# Designing a minibinder for a Nocardia helix-turn-helix protein

Target sequence: MDNTNDIWLTSKEVALRLKVEVCTLDNWAYTGTGPDFIKPGRIRRYALADIIAWEDRLRAEAKLRRQIAQANVRRHVA

Starting binder: SSLIPDEIIEELIYEVMDVSAYANGSPEQKALLKKLAKDPLFGKVYRHYREYRKKNGSPDDEEEVAALAREINAALA

Folding the sequences together gives this model.
Amino acid sequence: MDNTNDIWLTSKEVALRLKVEVCTLDNWAYTGTGPDFIKPGRIRRYALADIIAWEDRLRAEAKLRRQIAQANVRRHVA
Amino acid sequence: SSLIPDEIIEELIYEVMDVSAYANGSPEQKALLKKLAKDPLFGKVYRHYREYRKKNGSPDDEEEVAALAREINAALA
Repeated sequence: MDNTNDIWLTSKEVALRLKVEVCTLDNWAYTGTGPDFIKPGRIRRYALADIIAWEDRLRAEAKLRRQIAQANVRRHVA
Repeated sequence: SSLIPDEIIEELIYEVMDVSAYANGSPEQKALLKKLAKDPLFGKVYRHYREYRKKNGSPDDEEEVAALAREINAALA
């Protein structure tokens, strides 16, 4: 049972989790490149599920980059 | 000294946060921000908010907005 959609995080909590500054999250929001968020009032809030989904995308991208790099090394060595 | 209630500065901070929150906001929102930034009071709040945000990031709750409003109001004096 996944209840992460019921958990809301402030920008400070997300910054602590990701080990970045809140101003980094502001810049990501401005550029559209960070975790998804909503503004239920006038202040940004993040669903934990959206943070996790974003983290999973980053991990998948890193894995793909490693796989491509290793395939290129094998072609040059062989 | 400033005769502006802190609550008025608070609302201006929220308006600044709203018009500046989204990347590549609509042309209408960008035009509104440029027009509002020419208003002397809104412009001062906007400039102070930008400096605050560079150092601290955007406010995370109503208490932080209220504290920023008091700081800005004191600077207007």

All structures here, and the effect of every swap, are computed predictions rather than measurements.

## Helix 1 and the loop before helix 4

What does p.Tyr14Glu + p.Tyr22Glu + p.Gly57Leu do to the starting binder, the initial reference? Its Tyr14 rests against target Arg42 and Ile43, Tyr22 grazes target Tyr30, and Gly57 skims target Val22, Cys23 and Asp26. The trial is expected to hurt. No reliable complex emerges, perhaps because glutamate cannot replace the packing of the Tyr14 ring.

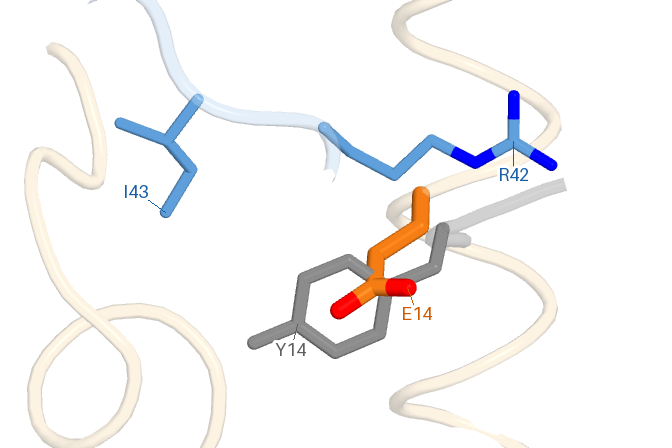
Binder p.Tyr14Glu, with the old side chain gray and the new one orange, beside target Arg42 and Ile43 in blue. Throughout, dashed lines are the polar contacts of just the one model drawn; the text counts only contacts that most of the models share.

How does p.Ser20Asp + p.Asp61Glu + p.Ala67Glu fare? Binder Ser20 brushes target Tyr30, loop residue Asp61 just reaches target Ile43 and Arg45, and Ala67 in helix 4 has no lasting partner. These swaps are expected to help, and all enter the reference. Asp20 packs against and hydrogen-bonds to Tyr30, while Glu61 forms a salt bridge with Arg45, plausibly through its longer reach. Either gain could be responsible.

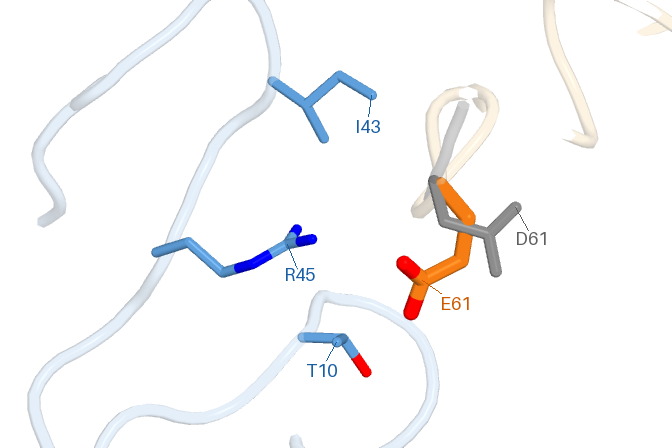
Binder p.Asp61Glu beside target Thr10, Ile43 and Arg45.

What follows from p.Tyr14Asp + p.Arg53Met + p.Glu61Tyr? Binder Tyr14 lies on target Arg42 and Ile43, and Glu61 pairs with target Arg45. In helix 3, Arg53 salt-bridges target Asp26 and hydrogen-bonds to target Asn27. The combination is expected to hurt badly. Docking becomes uncertain, probably reflecting the removal of charge pairs and ring packing.

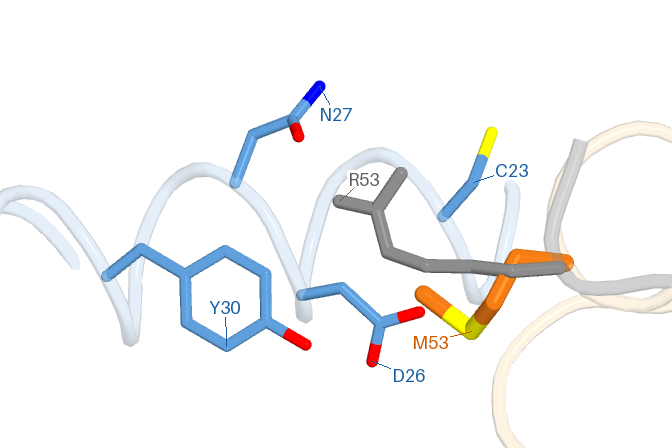
Binder p.Arg53Met, overlaid on the earlier pose, with target Asp26 and Asn27.

What about p.Asp20Ser + p.Ala21Gly + p.Tyr49Phe? Binder Asp20 and Ala21 sit against target Tyr30, the aspartate adding a hydrogen bond, while Tyr49 only grazes it. Trimming them is expected to hurt, and the binder's placement is unclear. Glycine may loosen helix 1.

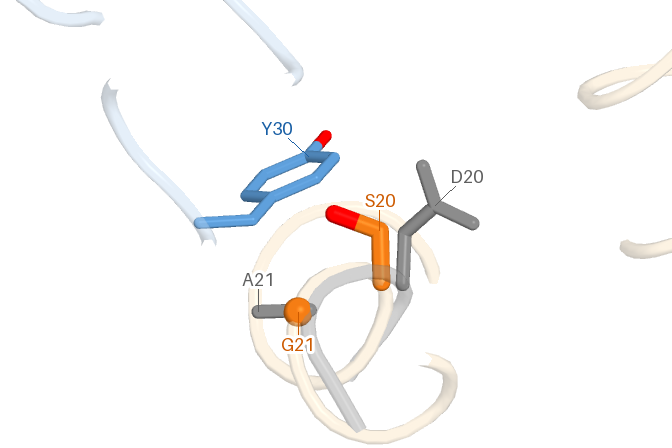
Binder p.Asp20Ser + p.Ala21Gly, overlaid on the earlier pose, with target Tyr30.

## Around target Asp26 and Ile43

Does p.Asp20Ser + p.Ser58Ala + p.Glu61Asp matter? Binder Asp20 hydrogen-bonds to target Tyr30, loop residue Ser58 holds target Asp26 by both backbone and side chain, and Glu61 pairs with target Arg45. This set is expected to hurt greatly, leaving no dependable arrangement. Losing the Ser58 hydroxyl and shortening the acid at 61 may both contribute.

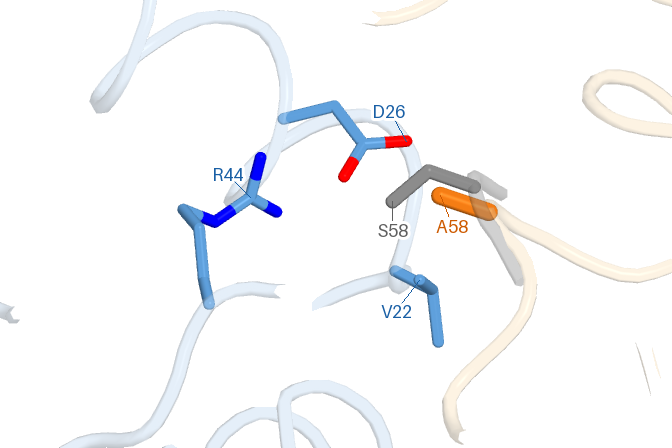
Binder p.Ser58Ala beside target Val22, Asp26 and Arg44.

Where does p.Tyr14Gln + p.Asn24Asp + p.Ser58Arg + p.Glu62Ala lead? Binder Tyr14 covers target Arg42 and Ile43, Ser58 bonds to target Asp26, and Asn24 and Glu62 skim target Tyr30 and Ile43, respectively. It is expected to hurt severely, and new contacts cannot be assigned. Although arginine complements aspartate's charge, it may be too bulky for serine's place.

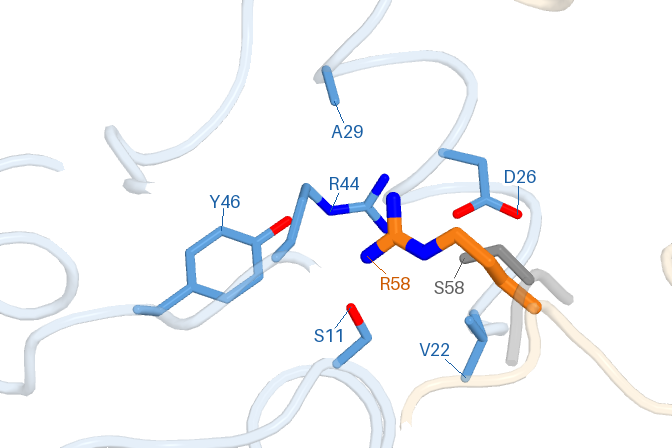
Binder p.Ser58Arg, overlaid on the earlier pose, with target Val22, Asp26 and Arg44.

What is the effect of p.Tyr14Trp + p.Met17Ile + p.Pro59Tyr? Binder Tyr14 leans on target Arg42 and Ile43, Met17 brushes both, and Pro59 grazes Ile43. The swaps are expected to hurt considerably, with no clear fit. Tryptophan could crowd the site, or the loop may need proline's rigidity.

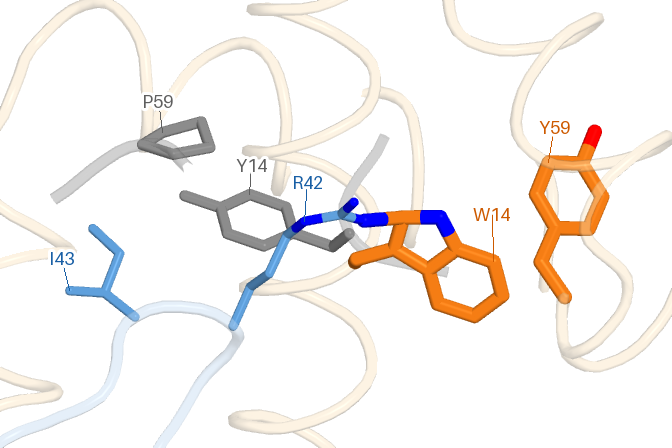
Binder p.Tyr14Trp + p.Pro59Tyr beside target Arg42 and Ile43.

## The charged contacts

How does the reference respond to p.Ala21Val + p.Arg53Gly + p.Asp60Leu? Its Ala21 meets target Tyr30, and Arg53 pairs with target Asp26. Its Asp60 hydrogen-bonds to target Thr10, Ser11, Lys12 and Arg45, and salt-bridges Lys12. The trial is expected to hurt sharply. The complex is unresolved, plausibly because glycine and leucine cannot supply those polar side-chain bonds.

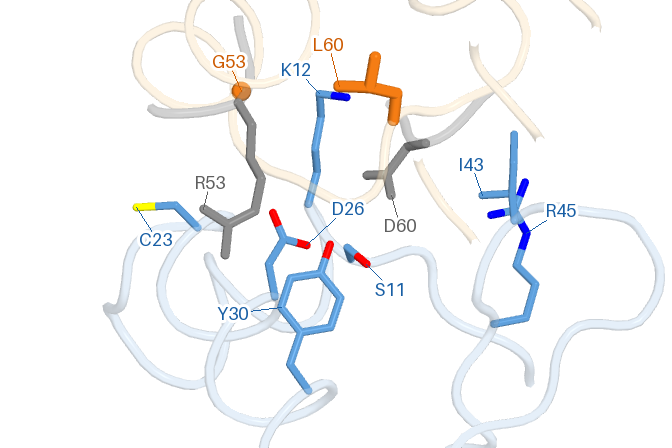
Binder p.Asp60Leu + p.Arg53Gly, overlaid on the earlier pose, with target Ser11, Lys12 and Asp26.

What happens with p.Glu11Arg + p.Glu15Lys + p.Arg53Glu? In binder helix 1, Glu11 and Glu15 salt-bridge target Arg42, while Arg53 in helix 3 pairs with target Asp26. Reversing these charges is expected to hurt a great deal. No convincing complex forms, likely because like charges would face each other.

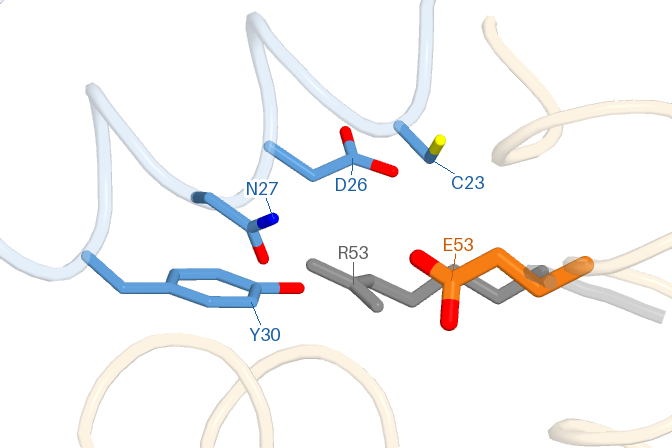
Binder p.Arg53Glu, overlaid on the earlier pose, with target Asp26 and Asn27.

How about p.Asp20Tyr + p.Ala21Trp + p.Asp60Asn? Binder Asp20 and Ala21 contact target Tyr30, and Asp60 grips target Thr10 through Lys12. Together the swaps are expected to hurt markedly, and docking is uncertain. Asparagine keeps aspartate's shape without its charge, which may matter beside Lys12, though tryptophan's bulk is another suspect.

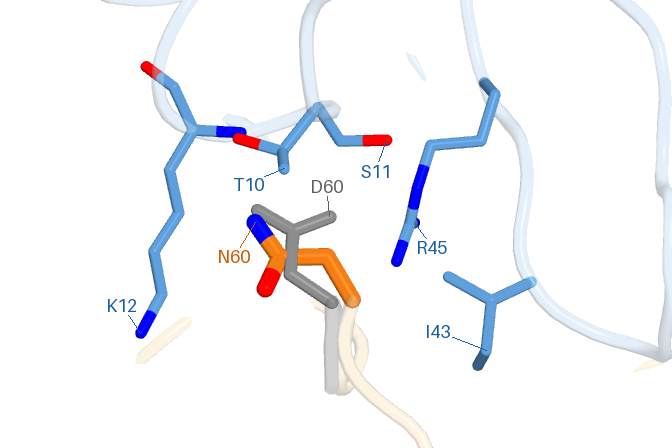
Binder p.Asp60Asn beside target Thr10, Ser11 and Lys12.

What comes of p.Glu15Ala + p.Asn56Met + p.Glu61Lys? Binder Glu15 and Glu61 pair with target Arg42 and Arg45, respectively, and Asn56 brushes target Val22. This is expected to hurt substantially. The binder finds no definite position, possibly because Arg45 repels the new lysine.

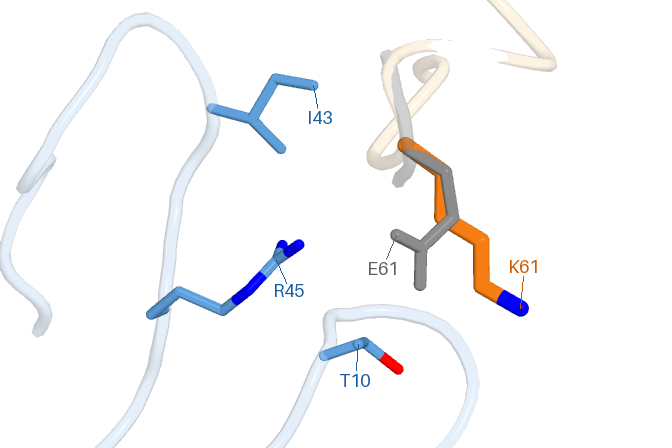
Binder p.Glu61Lys, overlaid on the earlier pose, with target Ile43 and Arg45.

Which way does p.Tyr14Glu + p.Arg53Lys + p.Ser58Arg go? Binder Tyr14 rests on target Arg42 and Ile43, while Arg53 and Ser58 share target Asp26. The trial is expected to hurt heavily and yields no trustworthy contacts. Lysine preserves the charge at 53, but the lost ring and hydroxyl could outweigh that.

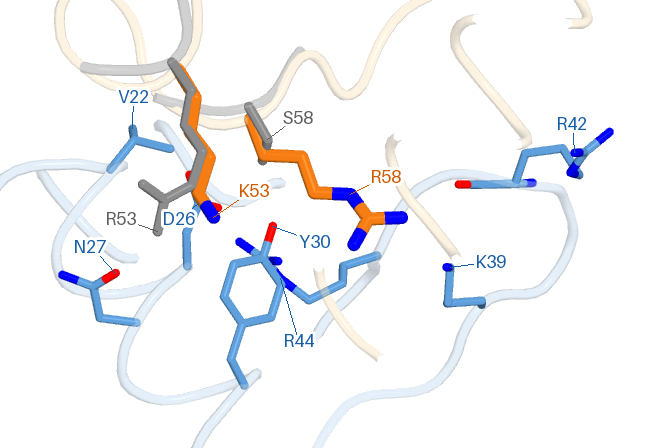
Binder p.Arg53Lys + p.Ser58Arg, overlaid on the earlier pose, with target Asp26, Asn27 and Arg44.

What results from p.Glu11Arg + p.Ala21Ser + p.Asp60Glu + p.Glu61Gly? In that order, the old residues engage the target at Arg42, Tyr30, Thr10 through Lys12, and Arg45. Replacing them is expected to hurt strongly, with the complex left ambiguous. The acids facing both arginines are gone, and glutamate may be too long for position 60.

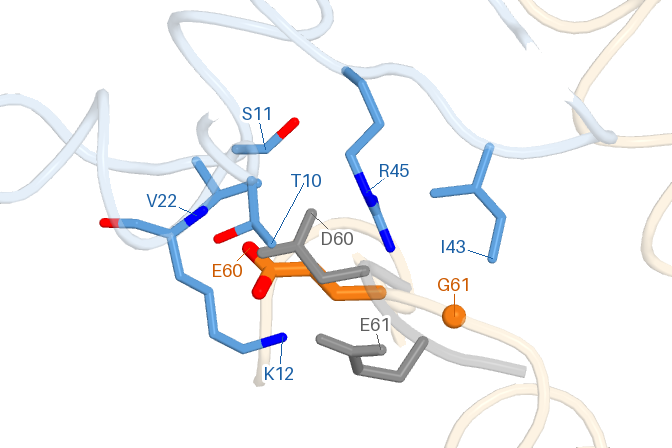
Binder p.Asp60Glu + p.Glu61Gly, overlaid on the earlier pose, with target Thr10, Lys12 and Arg45.

## Helices 1 and 3 and their adjoining loops

What does p.Ala21Val + p.Tyr46Glu + p.Lys54Val bring? Binder Ala21 sits against target Tyr30, whereas Tyr46 and Lys54 in helix 3 make no persistent target contact. These swaps are expected to help greatly, and all join the reference. Val21 now packs against target Phe37, Val54 grazes target Cys23, and binder Asp20 loses its hold on Tyr30. The end of helix 1 may have settled into a better position, but these contacts do not fully explain so large a gain.

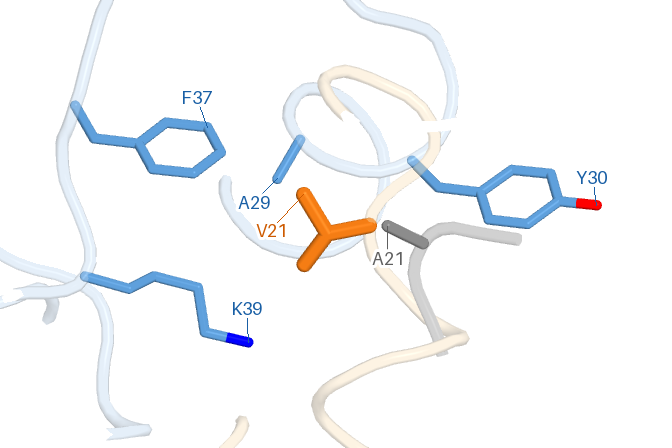
Binder p.Ala21Val, with the old binder overlaid on the new pose, near target Tyr30 and Phe37.

How does p.Tyr22Leu + p.Val54Tyr + p.Asp60Ser compare? Binder Tyr22 now shares backbone hydrogen bonds with target Ala29 and Tyr30, Val54 skims target Cys23, and Asp60 grips target Thr10 through Lys12. The set is expected to hurt. Leu22 and Tyr54 lack stable partners, and binder Val21 leaves target Phe37, although Glu62 gains packing against target Ile43. Ser60 keeps hydrogen bonds to target Lys12 and Arg45 but loses the salt bridge and the bonds to Thr10 and Ser11, probably part of the cost.

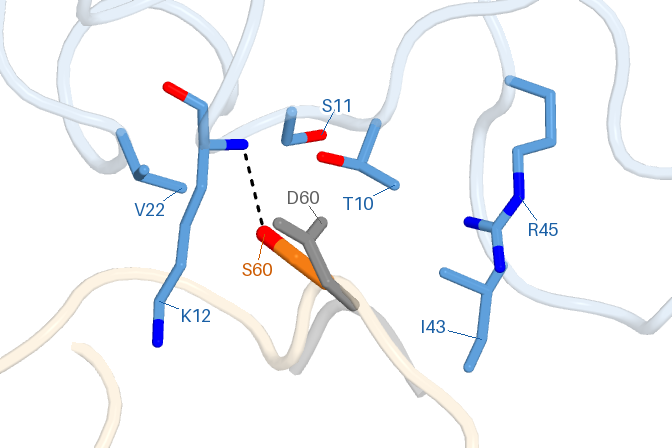
Binder p.Asp60Ser beside target Thr10, Ser11, Lys12 and Arg45.

What changes with p.Glu11Gln + p.Gly57Asn + p.Ser58Thr + p.Glu61Ile? Binder Glu11 and Glu61 pair with target Arg42 and Arg45, while Gly57 brushes target Asp26 and Ser58 bonds to it. This trial is expected to hurt badly. No reliable fit remains, perhaps because neutral side chains forfeit the salt bridges.

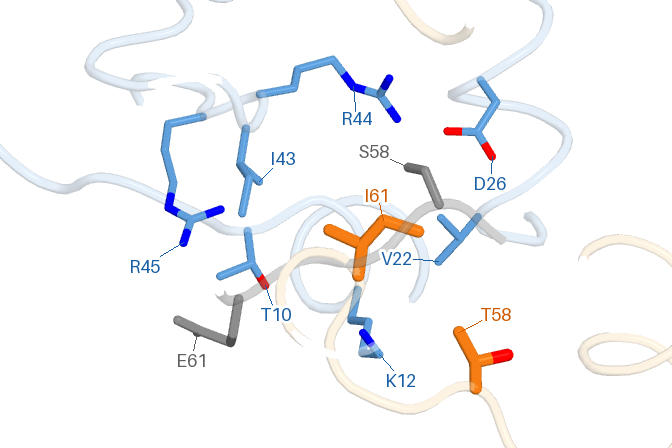
Binder p.Glu61Ile + p.Ser58Thr, overlaid on the earlier pose, with target Asp26 and Arg45.

And p.Tyr14His + p.Met17Val + p.Arg53Tyr? Binder Tyr14 lies on target Arg42 and Ile43, the Met17 backbone bonds to target Lys39, and Arg53 holds target Asp26 and Asn27. The swaps are expected to hurt severely, leaving placement in doubt. Tyrosine's lack of a charge to match Asp26 is one plausible cause.

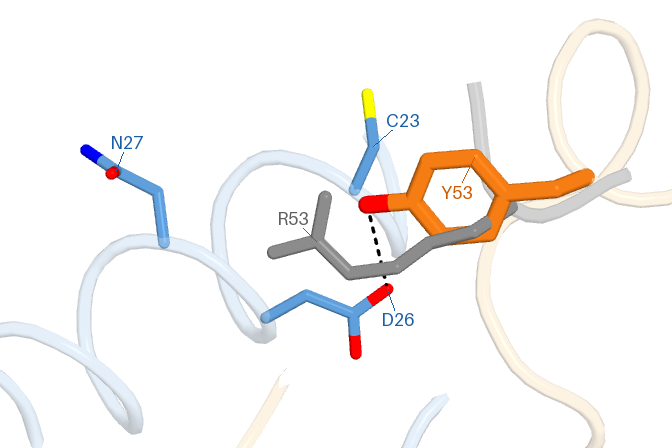
Binder p.Arg53Tyr beside target Cys23, Asp26 and Asn27.

What is predicted for p.Glu15Asn + p.Asp20Tyr + p.Ala23Asn + p.Glu51Ala? Binder Glu15 now only skims target Arg42, Asp20 and loop residue Ala23 graze target Tyr30, and Glu51 has no regular partner. The combination is expected to help and becomes the reference. Asn15 and Tyr20 stay peripheral, but Asn23 packs against Tyr30 and hydrogen-bonds to its backbone. Binder Val21 trades target Phe37 for target Asp26 and a backbone bond with Tyr30, while Tyr22 bonds to the backbone of target Arg44. This network may explain the gain, though no single swap can be credited.

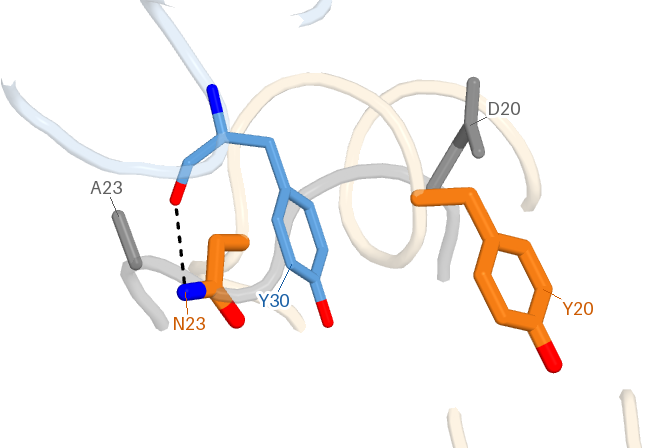
Binder p.Ala23Asn + p.Asp20Tyr, with the old binder overlaid on the new pose, near target Tyr30.

## The whole interface

The best design overall, predicted to be far better than the start, is: SSLIPDEIIEELIYNVMDVYVYNNGSPEQKALLKKLAKDPLFGKVERHYRAYRVKNGSPDEEEEVAELAREINAALA

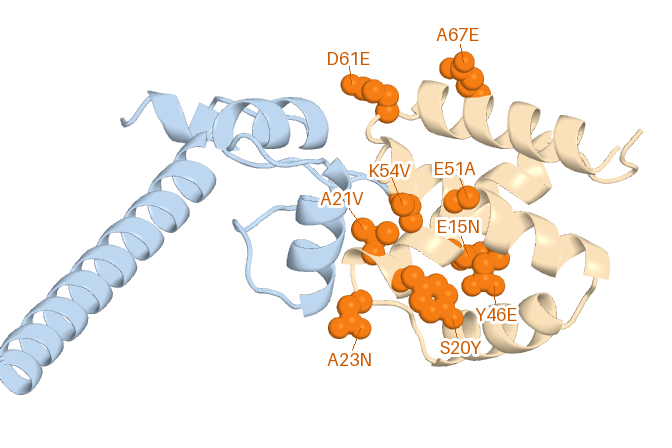
The final complex, with the target pale blue, the binder pale orange and side chains that differ from the start as orange spheres.

The predictions favor binder acids facing the target's basic residues: Glu11 at Arg42, Asp18 at Lys39 and Arg42, Glu61 at Arg45, and Glu64 at Lys12. Binder Asp60, short and charged, suits target Thr10 through Lys12. Target Asp26 is best met by arginine at binder position 53 and a small hydroxyl side chain, serine, at 58.

For packing, they favor binder Tyr14 against target Arg42 and Ile43, a compact Val21 against target Asp26, Tyr22 against target Phe37, Lys39 and Arg44, and a polar Asn23 at target Tyr30.

They disfavor reversing or neutralizing the paired charges, replacing binder Tyr14, and altering binder Ser58 or Asp60, even conservatively. Because every trial combines swaps, each preference at a single position remains an inference.